Biochemist: Our target is an acyl-CoA thioesterase-like N-terminal HotDog domain-containing protein from Alphaproteobacteria. Its sequence is: MVPYARLLDLSFDQSQGEARLLMPFAERLVGAPGRLHGGAIAGLLEIAGVAAVVRAMPEDEKLPRLRPVTVTVDYLRAGQTIDTYAAAEVTRLGRRVINVVSRAWQADRARPIASAHLNFLVDWPEG

The starting binder is a nanobody, numbered sequentially rather than by an antibody scheme: EVQLLESGGGEVQPGGSLRLSCAASGFTSLYTLSSWYRQAPGKQREWVSYIKKGDGKDYAESVKGRFTISRDNAKNTLYLQMSSLRAEDTAVYYCAKVLIDFINGGDFDLEMVWGQGTLVTVKP

Computed backbone of the complex, before any changes:
Amino acid sequence: MVPYARLLDLSFDQSQGEARLLMPFAERLVGAPGRLHGGAIAGLLEIAGVAAVVRAMPEDEKLPRLRPVTVTVDYLRAGQTIDTYAAAEVTRLGRRVINVVSRAWQADRARPIASAHLNFLVDWPEG
Amino acid sequence: EVQLLESGGGEVQPGGSLRLSCAASGFTSLYTLSSWYRQAPGKQREWVSYIKKGDGKDYAESVKGRFTISRDNAKNTLYLQMSSLRAEDTAVYYCAKVLIDFINGGDFDLEMVWGQGTLVTVKP
Repeated sequence: MVPYARLLDLSFDQSQGEARLLMPFAERLVGAPGRLHGGAIAGLLEIAGVAAVVRAMPEDEKLPRLRPVTVTVDYLRAGQTIDTYAAAEVTRLGRRVINVVSRAWQADRARPIASAHLNFLVDWPEG
Repeated sequence: EVQLLESGGGEVQPGGSLRLSCAASGFTSLYTLSSWYRQAPGKQREWVSYIKKGDGKDYAESVKGRFTISRDNAKNTLYLQMSSLRAEDTAVYYCAKVLIDFINGGDFDLEMVWGQGTLVTVKP
């Protein structure tokens, strides 16, 4: 198992009152000269979606496994070799299925470099 | 590996105050929720309070107005300020954090990490 968050060096950033992920730039994230790897951006979007789900879930000692059953990524702009942020919003919160929209941006929150629609199946532990 | 260590428990008279601390060590950058739970002798563990990254706090009804959760991000420490303590507050208090774990096959596990607990005794 690869700890994906460590590979991308992700952390939470609370700037502007928004709970957002920060993916600091590093050379290992480059996919083509001057551009971030699309896989790194997709990973960031997906993890931002999971974080949004965790924030939306009710209090419980037992936590589920989240299975991404649909991940649709729209790459809107080439990612520059600078820090990248992502945030997500839960659009439907069900016990078994959760729908999420996630967006990634760099210098301008209003001009995302990518967005994703995510659907998670929620697999609750045997109770 | 994330490790949580509670401190600040002890004996106190009714009406007294205590401040619990929970120091986190290891790599904790992808947790979203920090909370306090407590377990009285012979009872099930119960939720006391949480604080979310970026926003709100909430409390169990039995402690509202008496307990305050806070954190110091620079010290990576969670606090529970307890005031107006009562005998029914006697318990082992645990801090907990929810982590996101990526697993093979693209699924995500959510993991609750627990401290070892600190005992609070409110004398009758």

What is the site like?

Structural biologist: The target offers hydrophobic side chains from a helix (Ile47, Val50, Ala51, Val54) and from strands (Phe12, Leu66), along with a loop carrying Glu59, Asp60 and Glu61. All structures and binding effects here, however plausible, are computed rather than measured. The starting nanobody cannot be placed reliably on the target.

Biochemist: Is a candidate with Val98Thr and Asn104Gly, both in CDR3, worse at binding than the start?

Structural biologist: Yes, it is predicted to be worse. Position 98 becomes more polar and 104 more flexible, but without a dependable pose the cause is unclear. The start remains the working design.

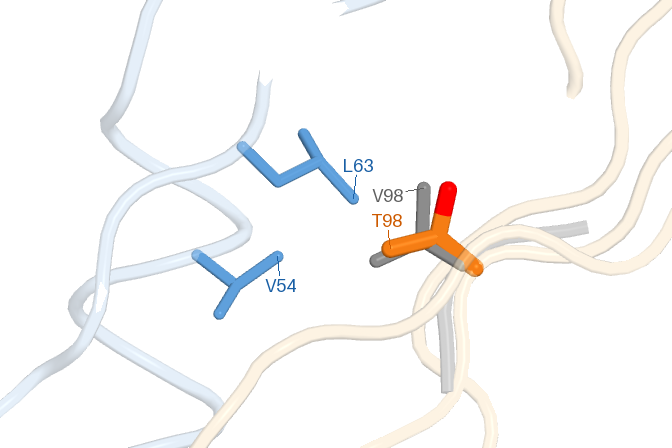
Val98Thr is shown with target Val54 and Leu63, the old side chain gray, the new one orange and the target residues blue. Only one of the repeated predictions is pictured each time, with dashes for its possible hydrogen bonds; some don't hold up in repeat predictions, and the text doesn't count them.

Biochemist: What would you expect from Phe27Glu in CDR1, Tyr50Glu in CDR2 and Ile100Leu in CDR3?

Structural biologist: Expect weaker binding, likely. Aromatic rings give way to acids and an aliphatic side chain changes shape, but no trustworthy contacts show which matters.

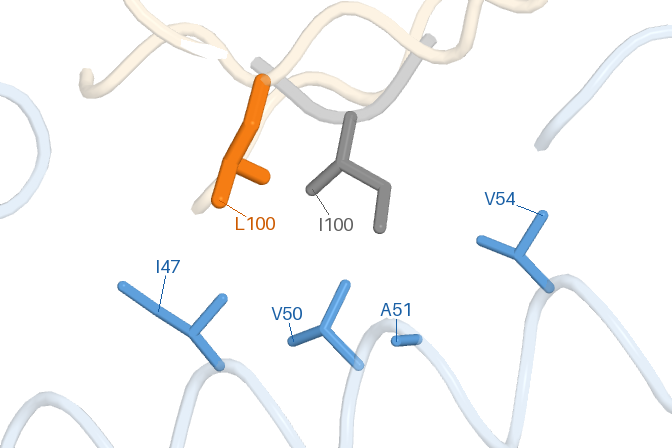
Ile100Leu is shown with target Ile47, Val50, Ala51 and Val54.

Biochemist: Does Gly54Glu, in CDR2, make a better binder?

Structural biologist: No, they are predicted to be on par. The glycine's placement is uncertain, while the glutamate rests against target Ala19. That contact brings no evident gain, so glycine stays.

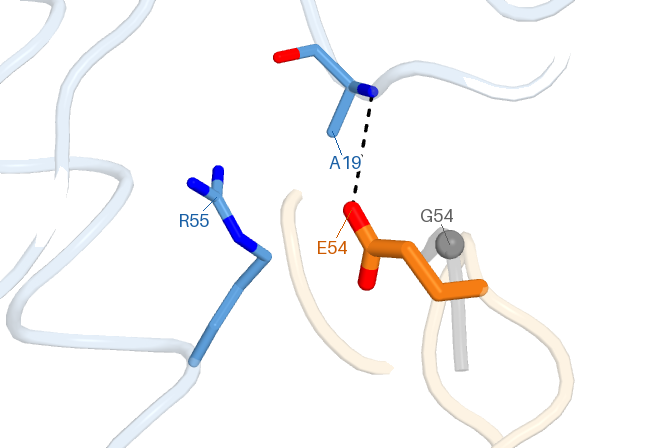
Gly54Glu is shown with target Ala19 and Arg55, the old binder laid onto the new pose.

Biochemist: Is Lys52Leu in CDR2, with Phe102Leu and Phe108Trp in CDR3, worse than the working design?

Structural biologist: No, its modelled binding is equivalent, and the swaps are not kept. It loses a charge and a ring and enlarges another ring, still without settling on the target.

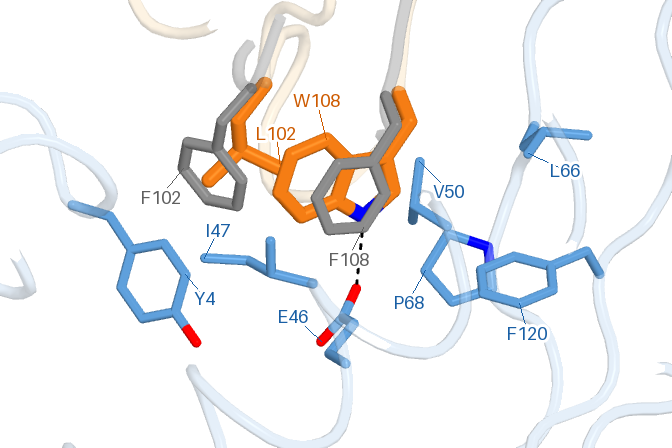
Phe108Trp and Phe102Leu are shown with target residues including Tyr4, Glu46, Ile47 and Leu66.

Biochemist: What would you expect from Leu30Asn in CDR1 with Leu110Ile in CDR3?

Structural biologist: Expect weaker binding. Lost hydrophobic surface at 30 or altered branching at 110 could be responsible, but the pose is too uncertain to tell.

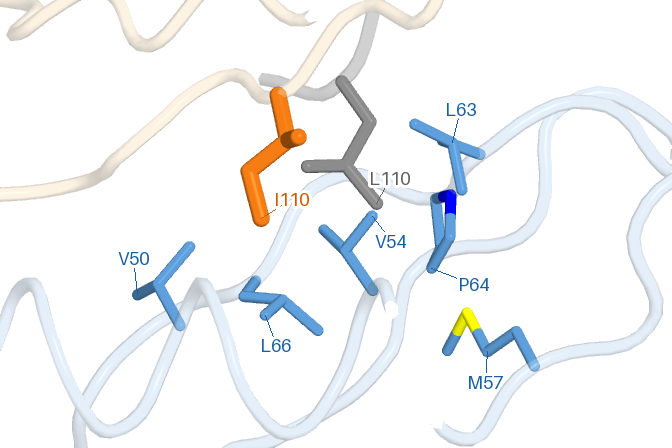
Leu110Ile is shown with target residues including Val54, Leu63, Pro64 and Leu66.

Biochemist: Is the version with Phe102Asn alone a better binder?

Structural biologist: No, the predictions put them level, so phenylalanine stays. Neither docks convincingly, though tolerance of a small amide suggests this design depends little on that CDR3 ring.

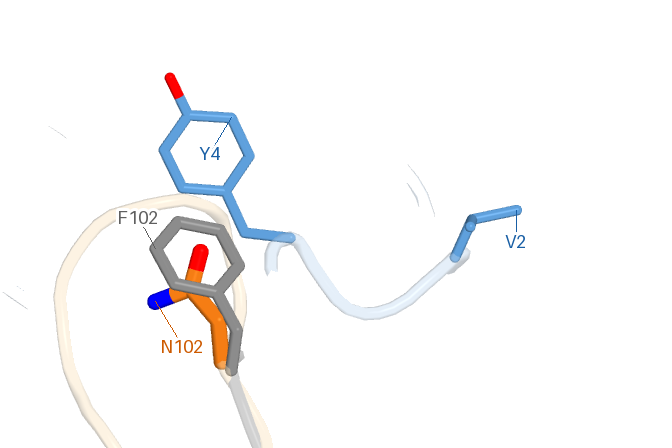
Phe102Asn is shown with target Val2 and Tyr4.

Biochemist: Is the Asp109Leu variant worse at binding?

Structural biologist: Yes, it is computed to be worse. An acid in CDR3 becomes hydrophobic, so charge or polarity may be useful there, although neither model gives reliable contacts.

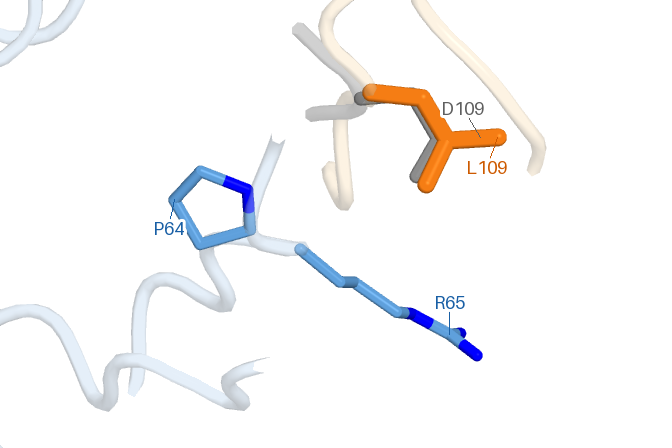
Asp109Leu is shown with target Pro64 and Arg65.

Biochemist: What should happen with Thr32Ile in CDR1, plus Asp107Asn and Phe108Leu in CDR3?

Structural biologist: Binding is expected to weaken. A hydroxyl, a negative charge and an aromatic ring disappear together, and their effects cannot be separated in this poorly defined complex.

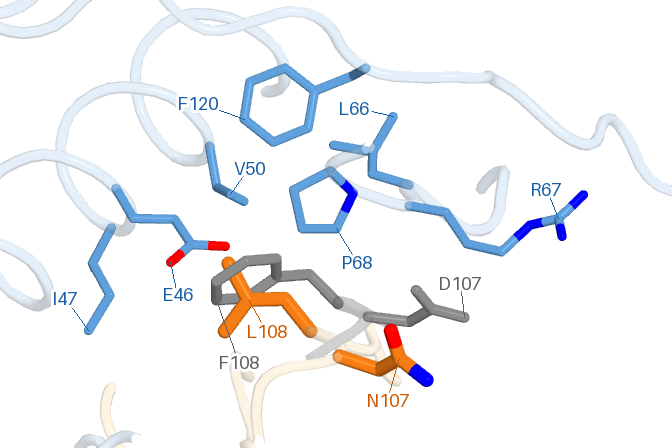
Phe108Leu and Asp107Asn are shown with target residues including Ile47, Val50, Leu66 and Arg67.

Biochemist: Do Leu30Arg and Phe108Tyr make a better binder?

Structural biologist: No, a poorer one, by prediction. CDR1 gains a charge and the CDR3 ring a hydroxyl. Either position may prefer its hydrophobic original, but no credible pose backs that up.

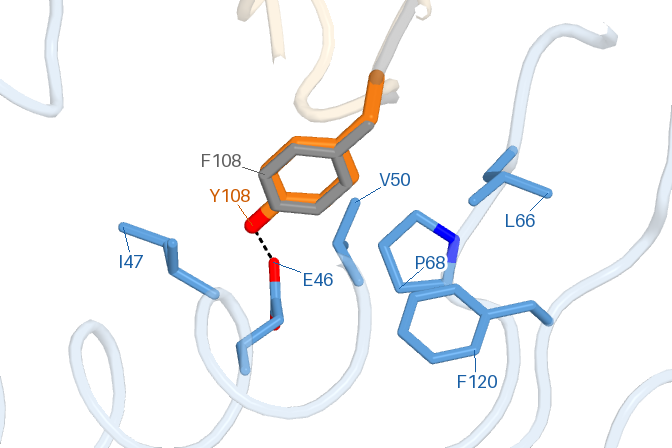
Phe108Tyr is shown with target residues including Glu46, Ile47, Val50 and Phe120.

Biochemist: Is Ser29Ile in CDR1 with Asn104Pro in CDR3 worse than the working design?

Structural biologist: Yes, predicted binding is worse. Isoleucine adds bulk and proline restricts the backbone, but there are no firm contacts to explain the loss.

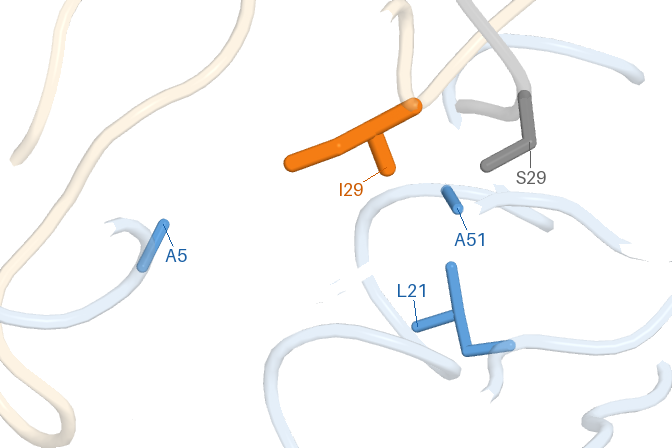
Ser29Ile is shown with target Ala5, Leu21 and Ala51, the old binder laid onto the new pose.

Biochemist: What would you expect from Leu110Thr alone?

Structural biologist: Expect weaker binding, likely. The pose is unresolved, but threonine, like the earlier isoleucine, branches next to the backbone, so this CDR3 position may prefer leucine's shape.

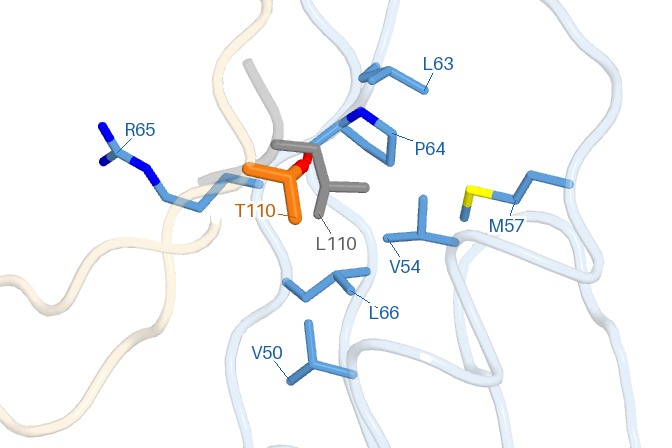
Leu110Thr is shown with target residues including Val54, Leu63, Pro64 and Leu66.

Biochemist: Is Tyr31Phe in CDR1 with Lys52Tyr in CDR2 a better binder?

Structural biologist: No, they are modelled as on par. This candidate can be placed: its Phe31 only grazes target Phe12, while its Tyr52 lies against target Arg55 and hydrogen-bonds to the backbone of Val54 and Arg55. With no evident benefit, the working design is still the start.

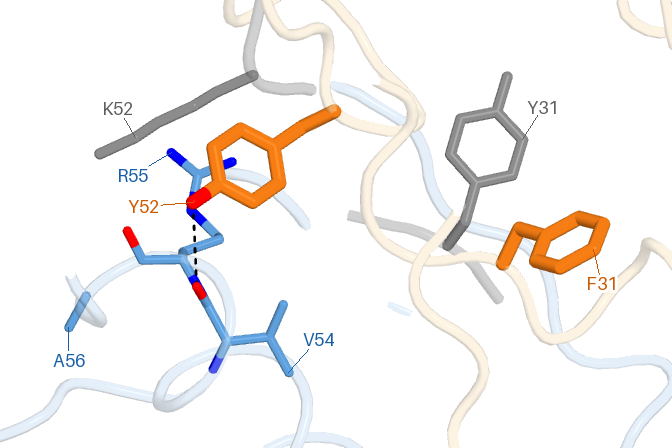
Lys52Tyr and Tyr31Phe are shown with target Val54, Arg55 and Ala56.

Biochemist: Is Met112Arg, in CDR3, worse at binding?

Structural biologist: No, it is predicted to be better. Where methionine has no dependable placement, arginine forms a salt bridge with target Glu59 and a hydrogen bond to the backbone of Asp60. A long, positive side chain suits that acidic loop and plausibly anchors the nanobody. This becomes the working design.

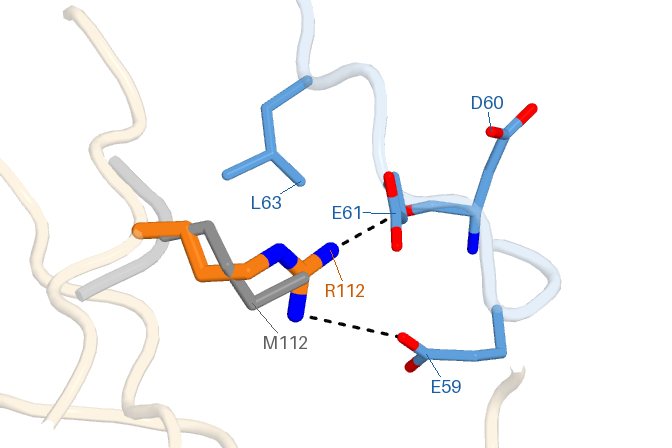
Met112Arg is shown with target Glu59, Asp60, Glu61 and Leu63.

Biochemist: What would you expect on adding Lys53Pro in CDR2, with Val98Ile and Phe108Trp in CDR3?

Structural biologist: Expect stronger binding, probably. Proline keeps lysine's contact with target Phe12 and adds Ala19. Isoleucine keeps valine's contact with target Leu63 and reaches Val54.

Tryptophan, like phenylalanine, sits against target Glu46, Ile47, Val50 and Pro68, with a backbone-to-backbone hydrogen bond to Leu66. It trades target Phe120 for Tyr4, and its ring NH allows a hydrogen bond to Glu46. Fuller packing and that bond may both help, but no swap earns the credit alone. All three carry forward.

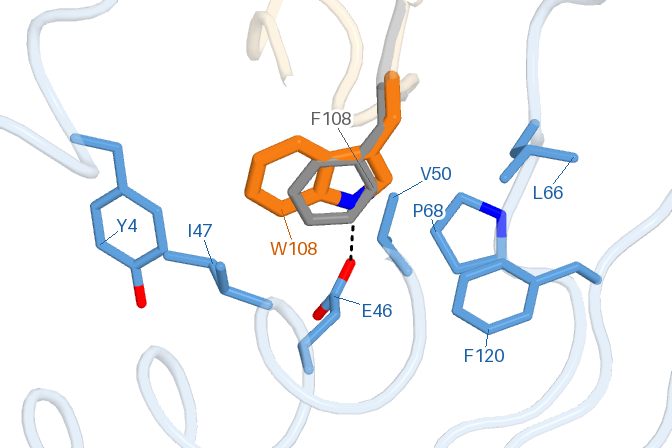
Phe108Trp is shown with target residues including Tyr4, Glu46, Ile47, Val50 and Leu66.

Biochemist: Do Thr32His and Leu33Thr, in CDR1, improve on that working design?

Structural biologist: Yes, this is predicted to be the better binder, and both swaps stay. Histidine retains threonine's contacts with target Phe12, Ala51 and Val54, reaches Arg55 and hydrogen-bonds to the Ala51 backbone. Position 33 only brushes target Val54 and Glu59, before and after.

Elsewhere, the backbone of binder Gly54 gains a hydrogen bond to target Gln14, and binder Leu110 meets target Leu66. Histidine seems the likelier contributor, though the swaps come together.

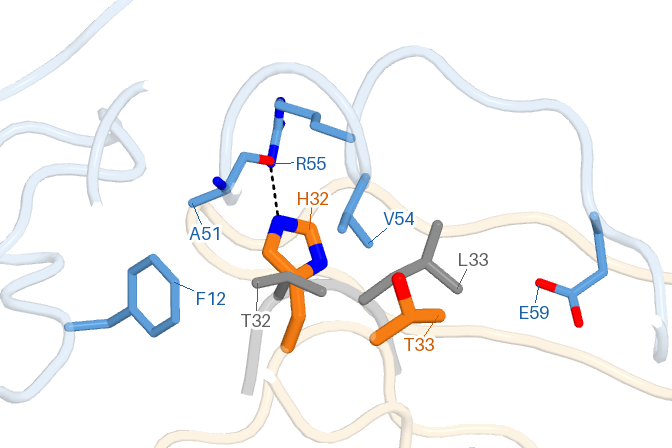
Thr32His and Leu33Thr are shown with target Phe12, Ala51, Val54, Arg55 and Glu59.

Biochemist: Is the His32Ile variant worse at binding?

Structural biologist: Yes, it is predicted to be worse. Isoleucine still touches target Phe12, Ala51 and Val54, but loses the hydrogen bond and the Arg55 contact, although binder Pro53 now leans on that arginine. Hydrophobic contact alone apparently cannot replace a ring that also donates a hydrogen bond. Histidine stays.

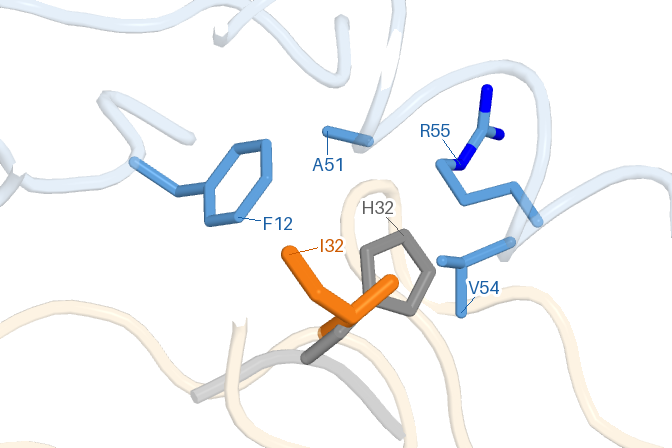
His32Ile is shown with target Phe12, Ala51, Val54 and Arg55.

Biochemist: What would you expect from Pro53Ser with Ile98Arg?

Structural biologist: Expect far weaker binding. Serine keeps target Phe12 but loses Ala19 and the backbone hydrogen bond to Arg55. Arginine still touches target Leu63, but exchanges packing against Val54 for hydrogen bonds to the backbone of Val54, Met57 and Pro58.

CDR1 changes too: binder His32 loses target Phe12 and Ala51, hydrogen bond included, while binder Tyr31 settles against those residues and Val54. A long, charged side chain in a hydrophobic spot may disturb the wider interface, though serine could share the blame. Neither swap is kept.

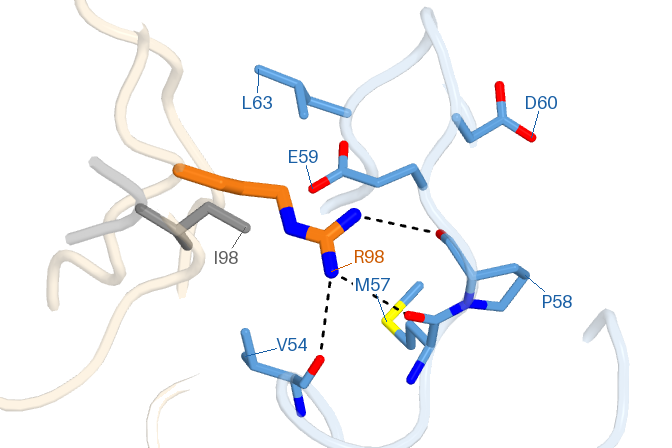
Ile98Arg is shown with target residues including Val54, Met57, Pro58 and Leu63.

Biochemist: Which design is best overall?

Structural biologist: The one carrying Thr32His, Leu33Thr, Lys53Pro, Val98Ile, Phe108Trp and Met112Arg. It is predicted to bind far better than the start, with a confidently modelled interface: EVQLLESGGGEVQPGGSLRLSCAASGFTSLYHTSSWYRQAPGKQREWVSYIKPGDGKDYAESVKGRFTISRDNAKNTLYLQMSSLRAEDTAVYYCAKILIDFINGGDWDLERVWGQGTLVTVKP

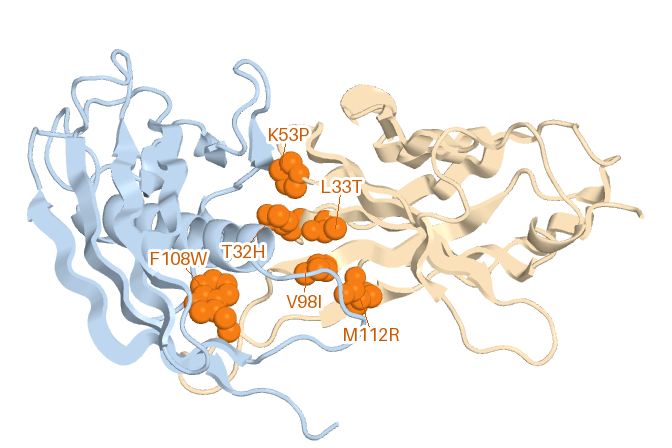
The final complex is shown with the target pale blue, the binder pale orange and side chains that differ from the start as orange spheres.

Biochemist: So what does this target want from a binder?

Structural biologist: The predictions favor complementary charges around a hydrophobic center. Binder Arg112 at the acidic loop has the clearest support, and framework Arg45 also pairs with target Glu61. Binder Asp107 and Asp109 pair with target Arg67 and Arg65, respectively.

In the center, they favor aliphatic Ile98 and Leu110 against target Val54 and Leu63, with binder Leu30 and Pro53 covering target Phe12. They also favor rings that both pack and hydrogen-bond: His32 at target Ala51 and, less certainly, Trp108 at target Glu46.

They argue against isoleucine at 32, leucine at 109 and threonine at 110, and most strongly against arginine at 98 combined with serine at 53, where new hydrogen bonds come at the cost of established packing.